Q: The target is a SEC-C motif domain protein from Gammaproteobacteria, with this sequence: MSSSTELCPCGSKKLFSQCCQPLLNREKTAETPEQLMRSRFTAFSRADAWGYVLKTWHPDNRPAVSEAELAEESRLAKWEKLEIRETKVHGEQGEVTFCAWYRDQTGLHPHIERSQFVRYDGEWVYTTGEFLPYTRAVKTKPNDPCPCGSGKKYKRCCG

The starting design is an 83-residue minibinder: MKNKYVYFSAQRLLIHLIFSGIESVKKLLIDFFKNFSPEDDEKYFEKKAKELVEKLKKLAEKNPAGEEVYKELKEAYEKRFKQ

Predicted structure:
């Protein structure tokens, strides 16, 4: 059991120990697609429990990477906030629309998705989703120095 | 006015890909190759696009839906950068 006073990164307003931690520790399974989505986000936000992330991906959609590879690639971003916008559940299928916010060297960026979930061997798993584009401009101006350190303008490098 | 894709870099596309998987961001990845053209640094952009395609190949291995997305992305890359 980790810190009992830490709020869960998933934004539920519950303590981590009373929210996502039992799922990440595989002490229980998600009862709803929303709970699964919150727990998967929490794993990314904490940069931990990569086996849980892979296990809760439907096998047909699961990336063919190791936990170590997923951990390394996930270092590109710090996932900071999750906002659940809509949930639907119908039988063995579910849908969650959300905005997840991550930070990289160029600032804070949204990931907006309408995600699909199914029950697989009795447990909710993530399959795929539809990425919903966000048109709000980023903080780094096109002519600013690129934050990656190349010495080039943002529009000519990472922009 | 600015192209909305001017604010998406290969790095940010990879972040979205890692979070949601290749199928979920397929359209965004294809649009990256079709509609995004850095003004004066096409060699740098091409290098980053090539690195992204190579990383996507690995991520698509042993996933039939992922292999189909990879084929579309490779075709888009070649069309954008082929003489």
């Amino acid at each position: 059991m980790s810190s009992s006073t830490e709020l869960c990164p998933c934004g539920s307003k519950k303590l981590f120990s009373q929210c996502c931690q039992p799922l990440l520790n595989r002490e229980k399974t998600a009862e709803t697609p929303e709970q699964l989505m919150r727990s998967r986000f929490t794993a990314f936000s904490r940069a931990d429990a990569w086996g849980y992330v892979l296990k809760t991906w439907h096998p047909d959609n699961r990336p063919a990477v190791s936990e170590a590879e997923l951990a390394e690639e996930s270092r590109l971003a710090k996932w900071e906030k999750l906002e659940i916008r809509e949930t639907k559940v119908h039988g063995e299928q579910g849908e969650v629309t959300f905005c997840a916010w991550y930070r990289d060297q160029t600032g804070l960026h949204p990931h907006i998705e309408r995600s699909q979930f199914v029950r697989y061997d009795g447990e909710w798993v993530y399959t795929t989703g539809e990425f919903l584009p966000y048109t709000r401009a980023v903080k780094t101006k096109p002519n600013d120095p690129c934050p990656c350190g190349s010495g080039k303008k943002y529009k000519r490098c990472c922009g | 006015m600015k192209n909305k894709y001017v604010y998406f870099s290969a790095q940010r596309l990879l972040i979205h890909l890692i979070f949601s998987g290749i199928e979920s961001v397929k359209k965004l990845l294809i649009d990256f190759f079709k509609n995004f053209s850095p003004e004066d640094d096409e060699k740098y952009f091409e290098k980053k696009a090539k690195e992204l395609v190579e990383k996507l190949k690995k991520l698509a291995e042993k996933n039939p839906a992922g292999e189909e997305v990879y084929k579309e992305l490779k075709e888009a890359y070649e069309k954008r950068f082929k003489q």

How does it sit?

A: Its first helix lies along the target, with binder Phe19 among target Met37, Phe41, Phe44, Trp79, Phe98 and His111. Its second helix reaches target Tyr126 and Phe131. All structures and binding outcomes here are predicted, not measured. Each design is built on the best one so far, the template, and compared with it.

Q: What does the binder edit Phe8→Ser do?

A: It is predicted to bind better, and becomes the template. This first-helix phenylalanine has no steady contact, and serine only grazes target Thr106. However, binder Arg12 gains contact with target Tyr102 and a hydrogen bond to Thr106, perhaps because it has more room.

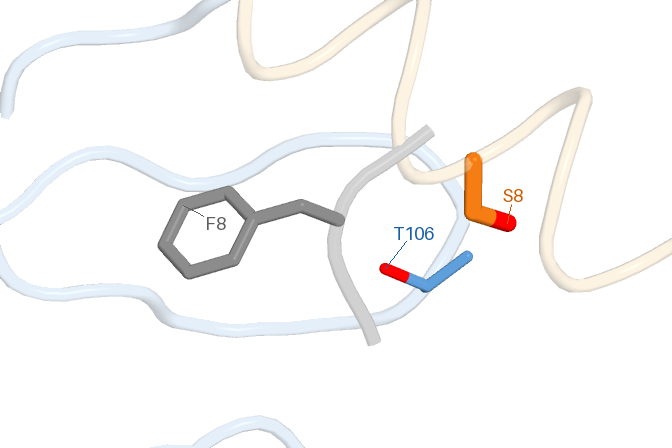
Phe8→Ser near target Thr106, with the old binder overlaid on the new pose, the old side chain gray, the new orange and the target blue. Here and below, any dashes link polar atoms that lie close in one sampled model; the description keeps to bonds found in a majority of the models.

Q: And His16→Arg, on the same helix?

A: Predicted affinity increases, and the edit is carried forward. Both residues touch target Tyr102, His111 and Phe131 and hydrogen-bond to His111. The pose shifts, bringing binder Leu17, Ser20 and Ile22 against Phe131 while the second helix loses hydrogen bonds. Arginine's reach or charge may favor this arrangement.

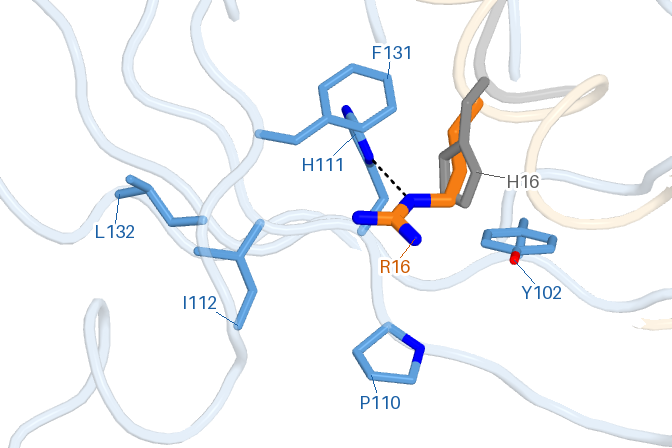
His16→Arg beside target Tyr102, His111 and Phe131.

Q: What about Arg12→Leu with Leu14→Val?

A: The pair comes out behind in the prediction. Valine still meets target Leu76, but leucine at 12 loses arginine's contact with target Asp104 and hydrogen bond to Thr106, and the pose moves. Those polar losses are a plausible cause, though neither edit is isolated.

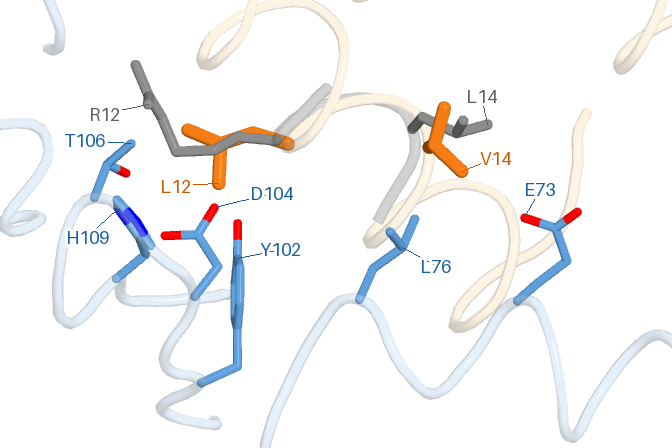
Arg12→Leu and Leu14→Val with target Leu76, Asp104 and Thr106.

Q: How does Ile15→Ala fare?

A: It is predicted to be tolerated, and the template stays. Isoleucine rests against target Leu76, Ala77, Trp79 and Tyr102, whereas alanine only brushes that patch. The contacts don't explain why this costs so little.

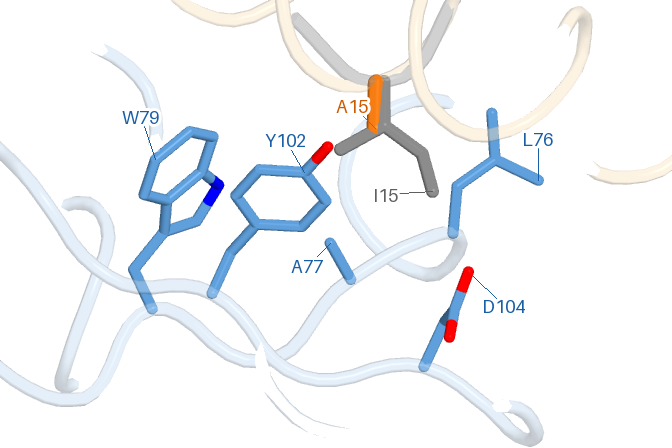
Ile15→Ala near target Leu76, Ala77, Trp79 and Tyr102.

Q: And Arg16→Gln?

A: This design is predicted to bind worse. Glutamine keeps the hydrogen bond to target His111 but loses Tyr102, and binder Leu17 and Ile22 shift off target Phe131. A shorter, neutral side chain seems insufficient even with that bond.

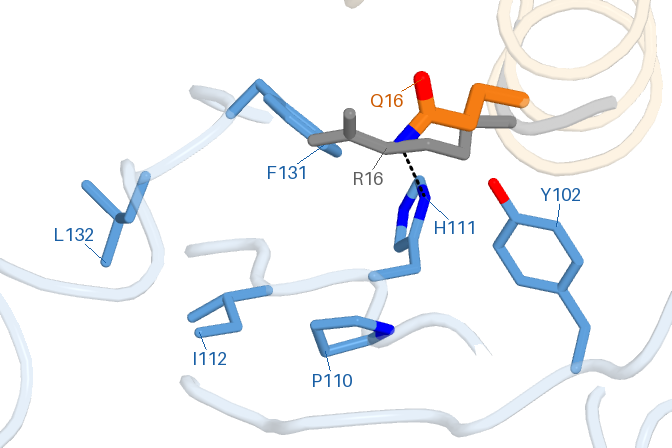
Arg16→Gln with target Tyr102, His111 and Phe131.

Q: What happens with Ile18→Trp?

A: Predicted affinity is about unchanged, so the template keeps isoleucine, which touches target Glu73. Tryptophan hydrogen-bonds to that glutamate and also reaches target Val65 and Leu70. The shifted binder gives up contacts with target Tyr102 and Phe131, which may cancel the gain.

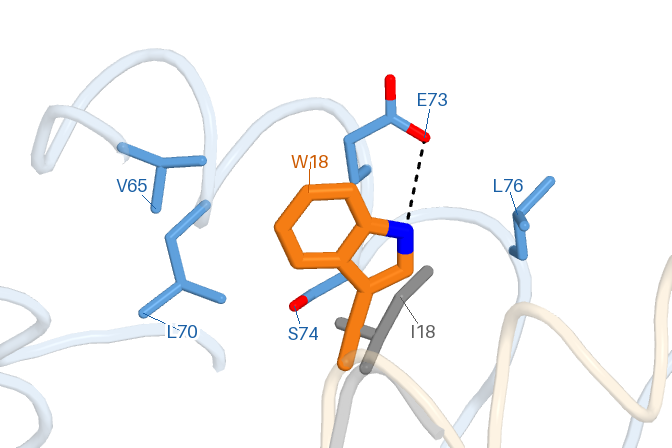
Ile18→Trp beside target Val65, Leu70 and Glu73.

Q: What about Ser8→Phe with Leu17→Ala?

A: This design comes out ahead in the prediction and becomes the template. The restored phenylalanine now lies against target Gln105 and Thr106, while alanine only skims target Phe131, where leucine made fuller contact. Binder Lys26 also gains contact with target Glu73. Neither edit can be credited alone, and since removing Phe8 was favored earlier, its value may depend on context.

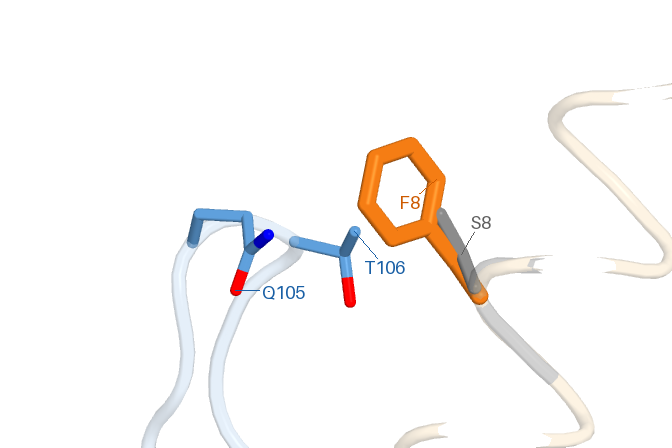
Ser8→Phe beside target Gln105 and Thr106.

Q: And Gly21→Trp with Glu23→Trp?

A: Predicted affinity decreases sharply. Gly21, in the binder loop after the first helix, sits lightly by target Trp57, Asn61 and Pro63; tryptophan there presses against Trp57, Pro63 and Val65. In the second helix, Trp23 loses glutamate's contact with target Pro63. The loop may need glycine's flexibility, but either edit could be responsible.

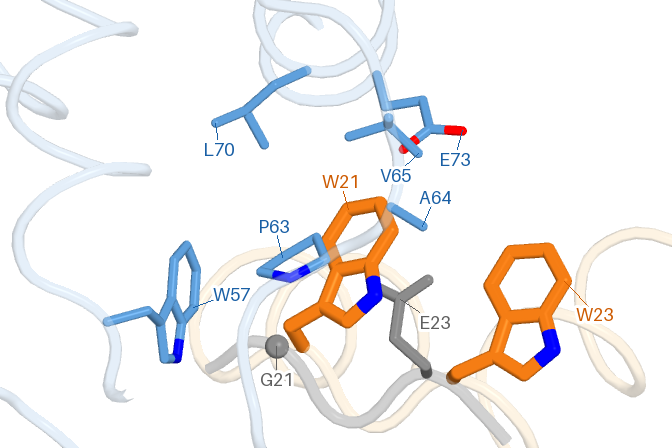
Gly21→Trp and Glu23→Trp with target Trp57, Pro63 and Val65.

Q: What does Arg12→Phe do?

A: It is predicted to be very damaging. Arginine touches target Tyr102, Asp104 and His109 and hydrogen-bonds to Thr106; phenylalanine retains only His109. Its ring offers neither a hydrogen-bond donor nor a positive charge, which probably suits this polar, acidic target loop poorly.

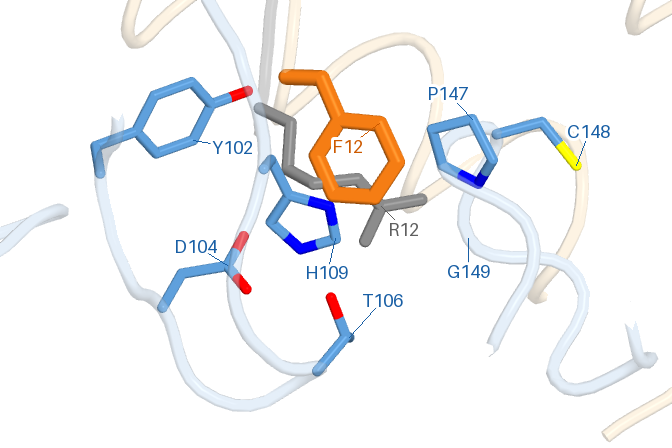
Arg12→Phe with target Tyr102, Asp104, Thr106 and His109.

Q: And Arg12→His?

A: By the model, this design is far less likely to bind. Histidine hydrogen-bonds to target Asp104 and meets His109 and Gly149, but loses Tyr102 and Thr106 as the pose shifts. Polarity alone apparently cannot replace arginine's length and charge.

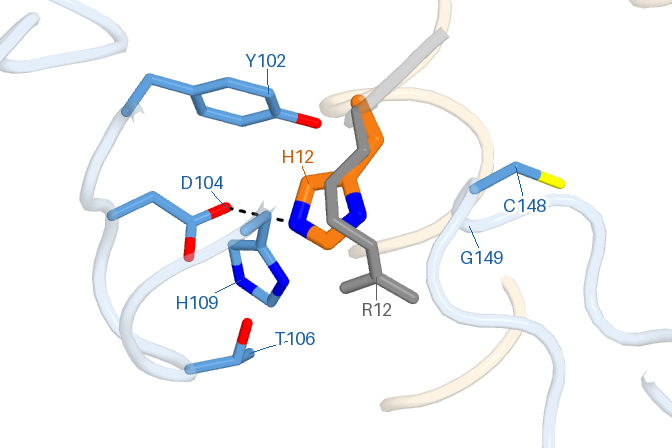
Arg12→His near target Asp104, His109 and Gly149.

Q: How about Ala17→Tyr with Gly21→Phe?

A: The pair is predicted to bind far worse. The small originals lie close to the target, alanine by Phe131 and glycine by Trp57, Asn61 and Pro63. The new rings may crowd those surfaces, but the binder cannot be placed reliably, so their contacts are unknown.

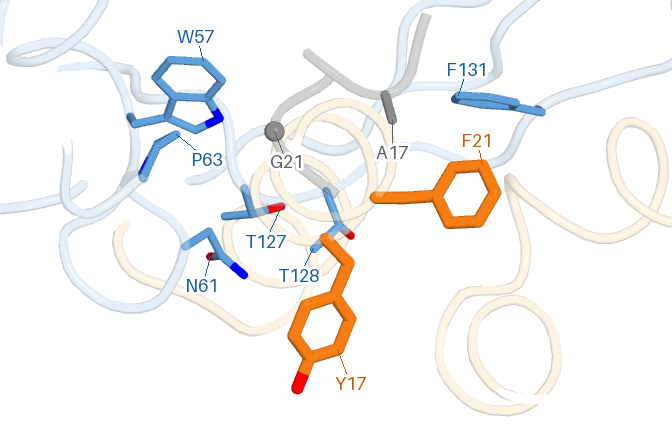
Ala17→Tyr and Gly21→Phe overlaid on the template's pose, with target Trp57, Pro63 and Phe131.

Q: What about Leu14→Ile with Glu68→Arg?

A: Predicted affinity decreases. Position 14 keeps its contact with target Leu76. Glu68, on the binder's fourth helix, leans on target Phe131 and Pro133, whereas arginine finds no steady partner, and the pose shifts. That loss may matter, though the edits aren't separated.

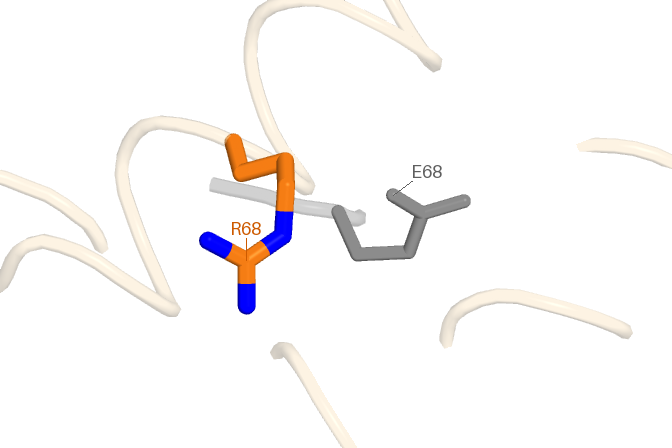
Glu68→Arg, with the old binder overlaid on the new pose and no target residue near enough to draw.

Q: And Arg16→Leu with Lys26→Arg?

A: Together they are predicted to be damaging. Leucine keeps target Tyr102 and His111 but loses Phe131 and the His111 hydrogen bond. In the second helix, Arg26 loses lysine's salt bridge to target Glu73 despite carrying the same charge. The pose moves too, and either loss could contribute.

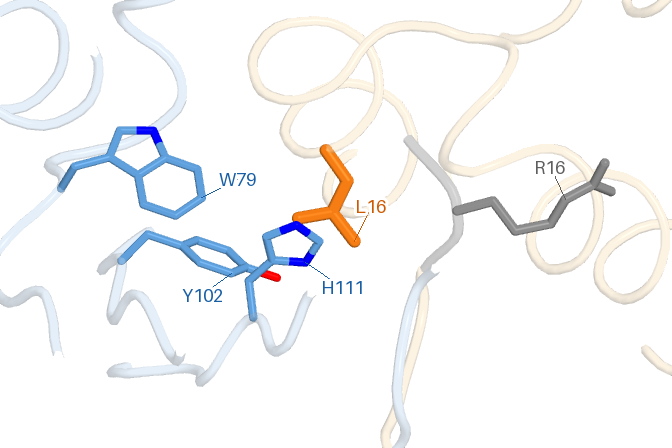
Arg16→Leu near target Trp79, Tyr102 and His111, with the old binder overlaid on the new pose.

Q: How does Arg16→Lys fare?

A: It comes out level in the prediction, and the template keeps arginine. Lysine still spans target Tyr102, His111 and Phe131, without the hydrogen bond. Set beside glutamine, which keeps that bond yet falls behind, this suggests that length and positive charge matter more.

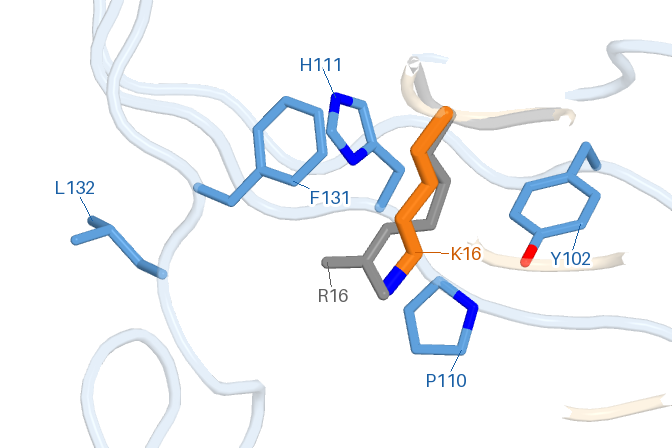
Arg16→Lys beside target Tyr102, His111 and Phe131.

Q: What does Glu68→Trp do?

A: The design is predicted to bind about as well as the template, which stays. Tryptophan preserves the contacts with target Phe131 and Pro133 and adds Leu132, so covering more of this stretch seems to bring little.

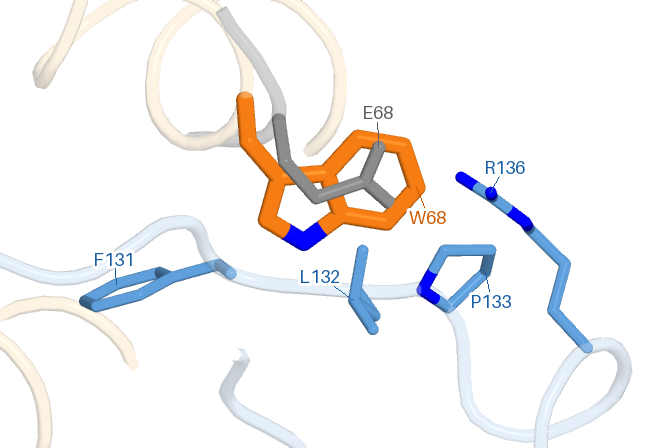
Glu68→Trp with target Phe131, Leu132 and Pro133.

Q: And Phe19→Arg?

A: This design is much less likely to bind, by the model. Phenylalanine occupies a largely hydrophobic target pocket that includes Met37, Phe44, Trp79 and Phe98. With arginine, no dependable pose emerges, plausibly because burying a charge there is costly.

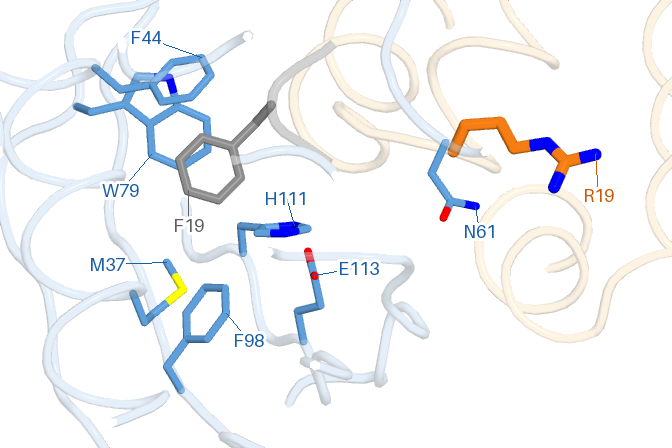
Phe19→Arg overlaid on the template's pose, among target Met37, Phe44, Trp79 and Phe98.

Q: What about Arg12→Gln with Ile18→Leu?

A: The pair is predicted to bind worse. Glutamine trades arginine's contacts for a hydrogen bond to target His109, while leucine keeps target Glu73 and adds Leu70 in a shifted pose. The other edits at 12 point toward losing arginine as the cause, without proving it.

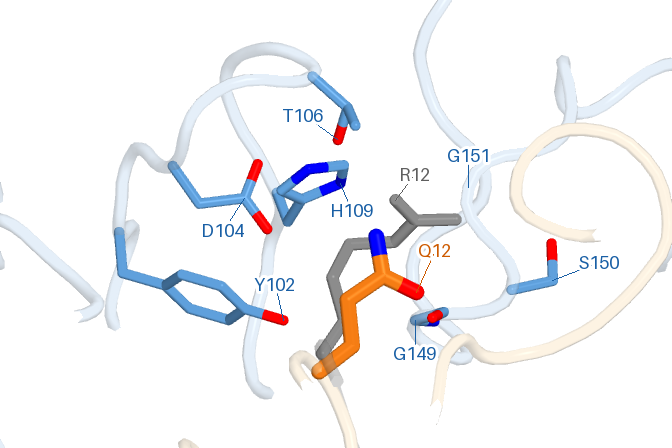
Arg12→Gln with target Tyr102, Asp104, Thr106 and His109.

Q: And Ile15→Val with Arg16→Ile?

A: This design falls far behind in the prediction. Valine keeps the same partners, but Ile16 loses target Phe131 and the hydrogen bond to His111. The pose shifts, taking binder Phe8 off target Gln105 and Thr106. Since alanine at 15 is tolerated on an earlier template, position 16 is the likelier cause, though adjacent beta-branched residues may also strain the helix.

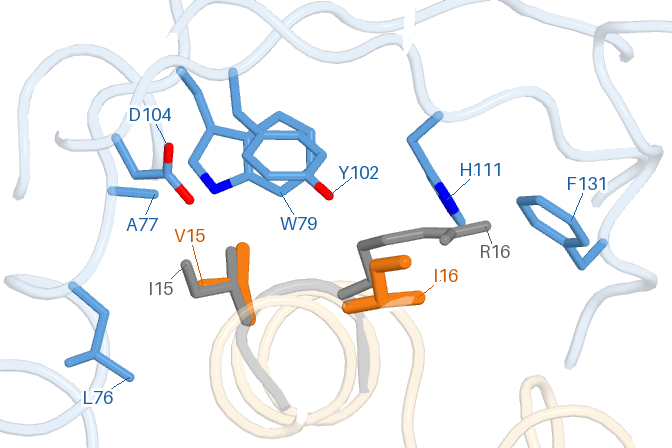
Ile15→Val and Arg16→Ile with target Trp79, Tyr102, His111 and Phe131.

Q: Which design is best overall?

A: The template carrying His16→Arg and Leu17→Ala, with Phe8 restored. It is predicted to bind far better than the start, with a confidently modelled interface. Its sequence is: MKNKYVYFSAQRLLIRAIFSGIESVKKLLIDFFKNFSPEDDEKYFEKKAKELVEKLKKLAEKNPAGEEVYKELKEAYEKRFKQ

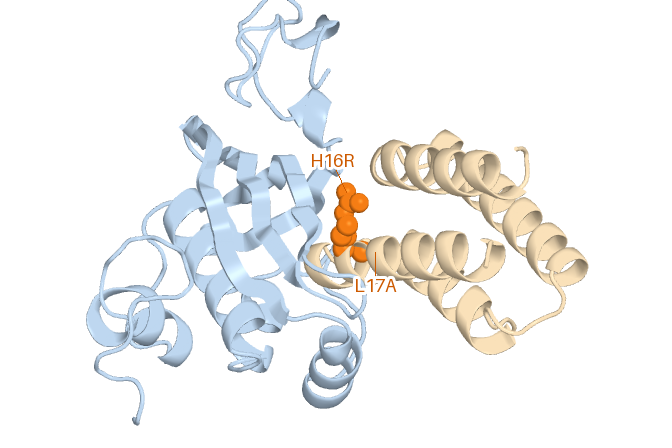
The final complex, with the target pale blue, the binder pale orange and side chains that differ from the start as orange spheres.

Q: What does this target want from a binder?

A: The predictions favor an interface carried by the first helix. Binder position 19 supplies a hydrophobic ring for the pocket around target Trp79. Position 12 does best with arginine, reaching target Tyr102, Asp104 and Thr106. Position 16 suits a long, positive side chain, arginine or lysine, across target Tyr102, His111 and Phe131.

Paired edits suggest, less firmly, keeping binder positions 17 and 21 small and Lys26 beside target Glu73. Position 15 tolerates alanine, and tryptophan at 18 or 68 adds contacts without predicted benefit. The predictions argue against arginine in the hydrophobic pocket, shorter neutral residues at 12 or 16, and bulky rings around the loop after the first helix.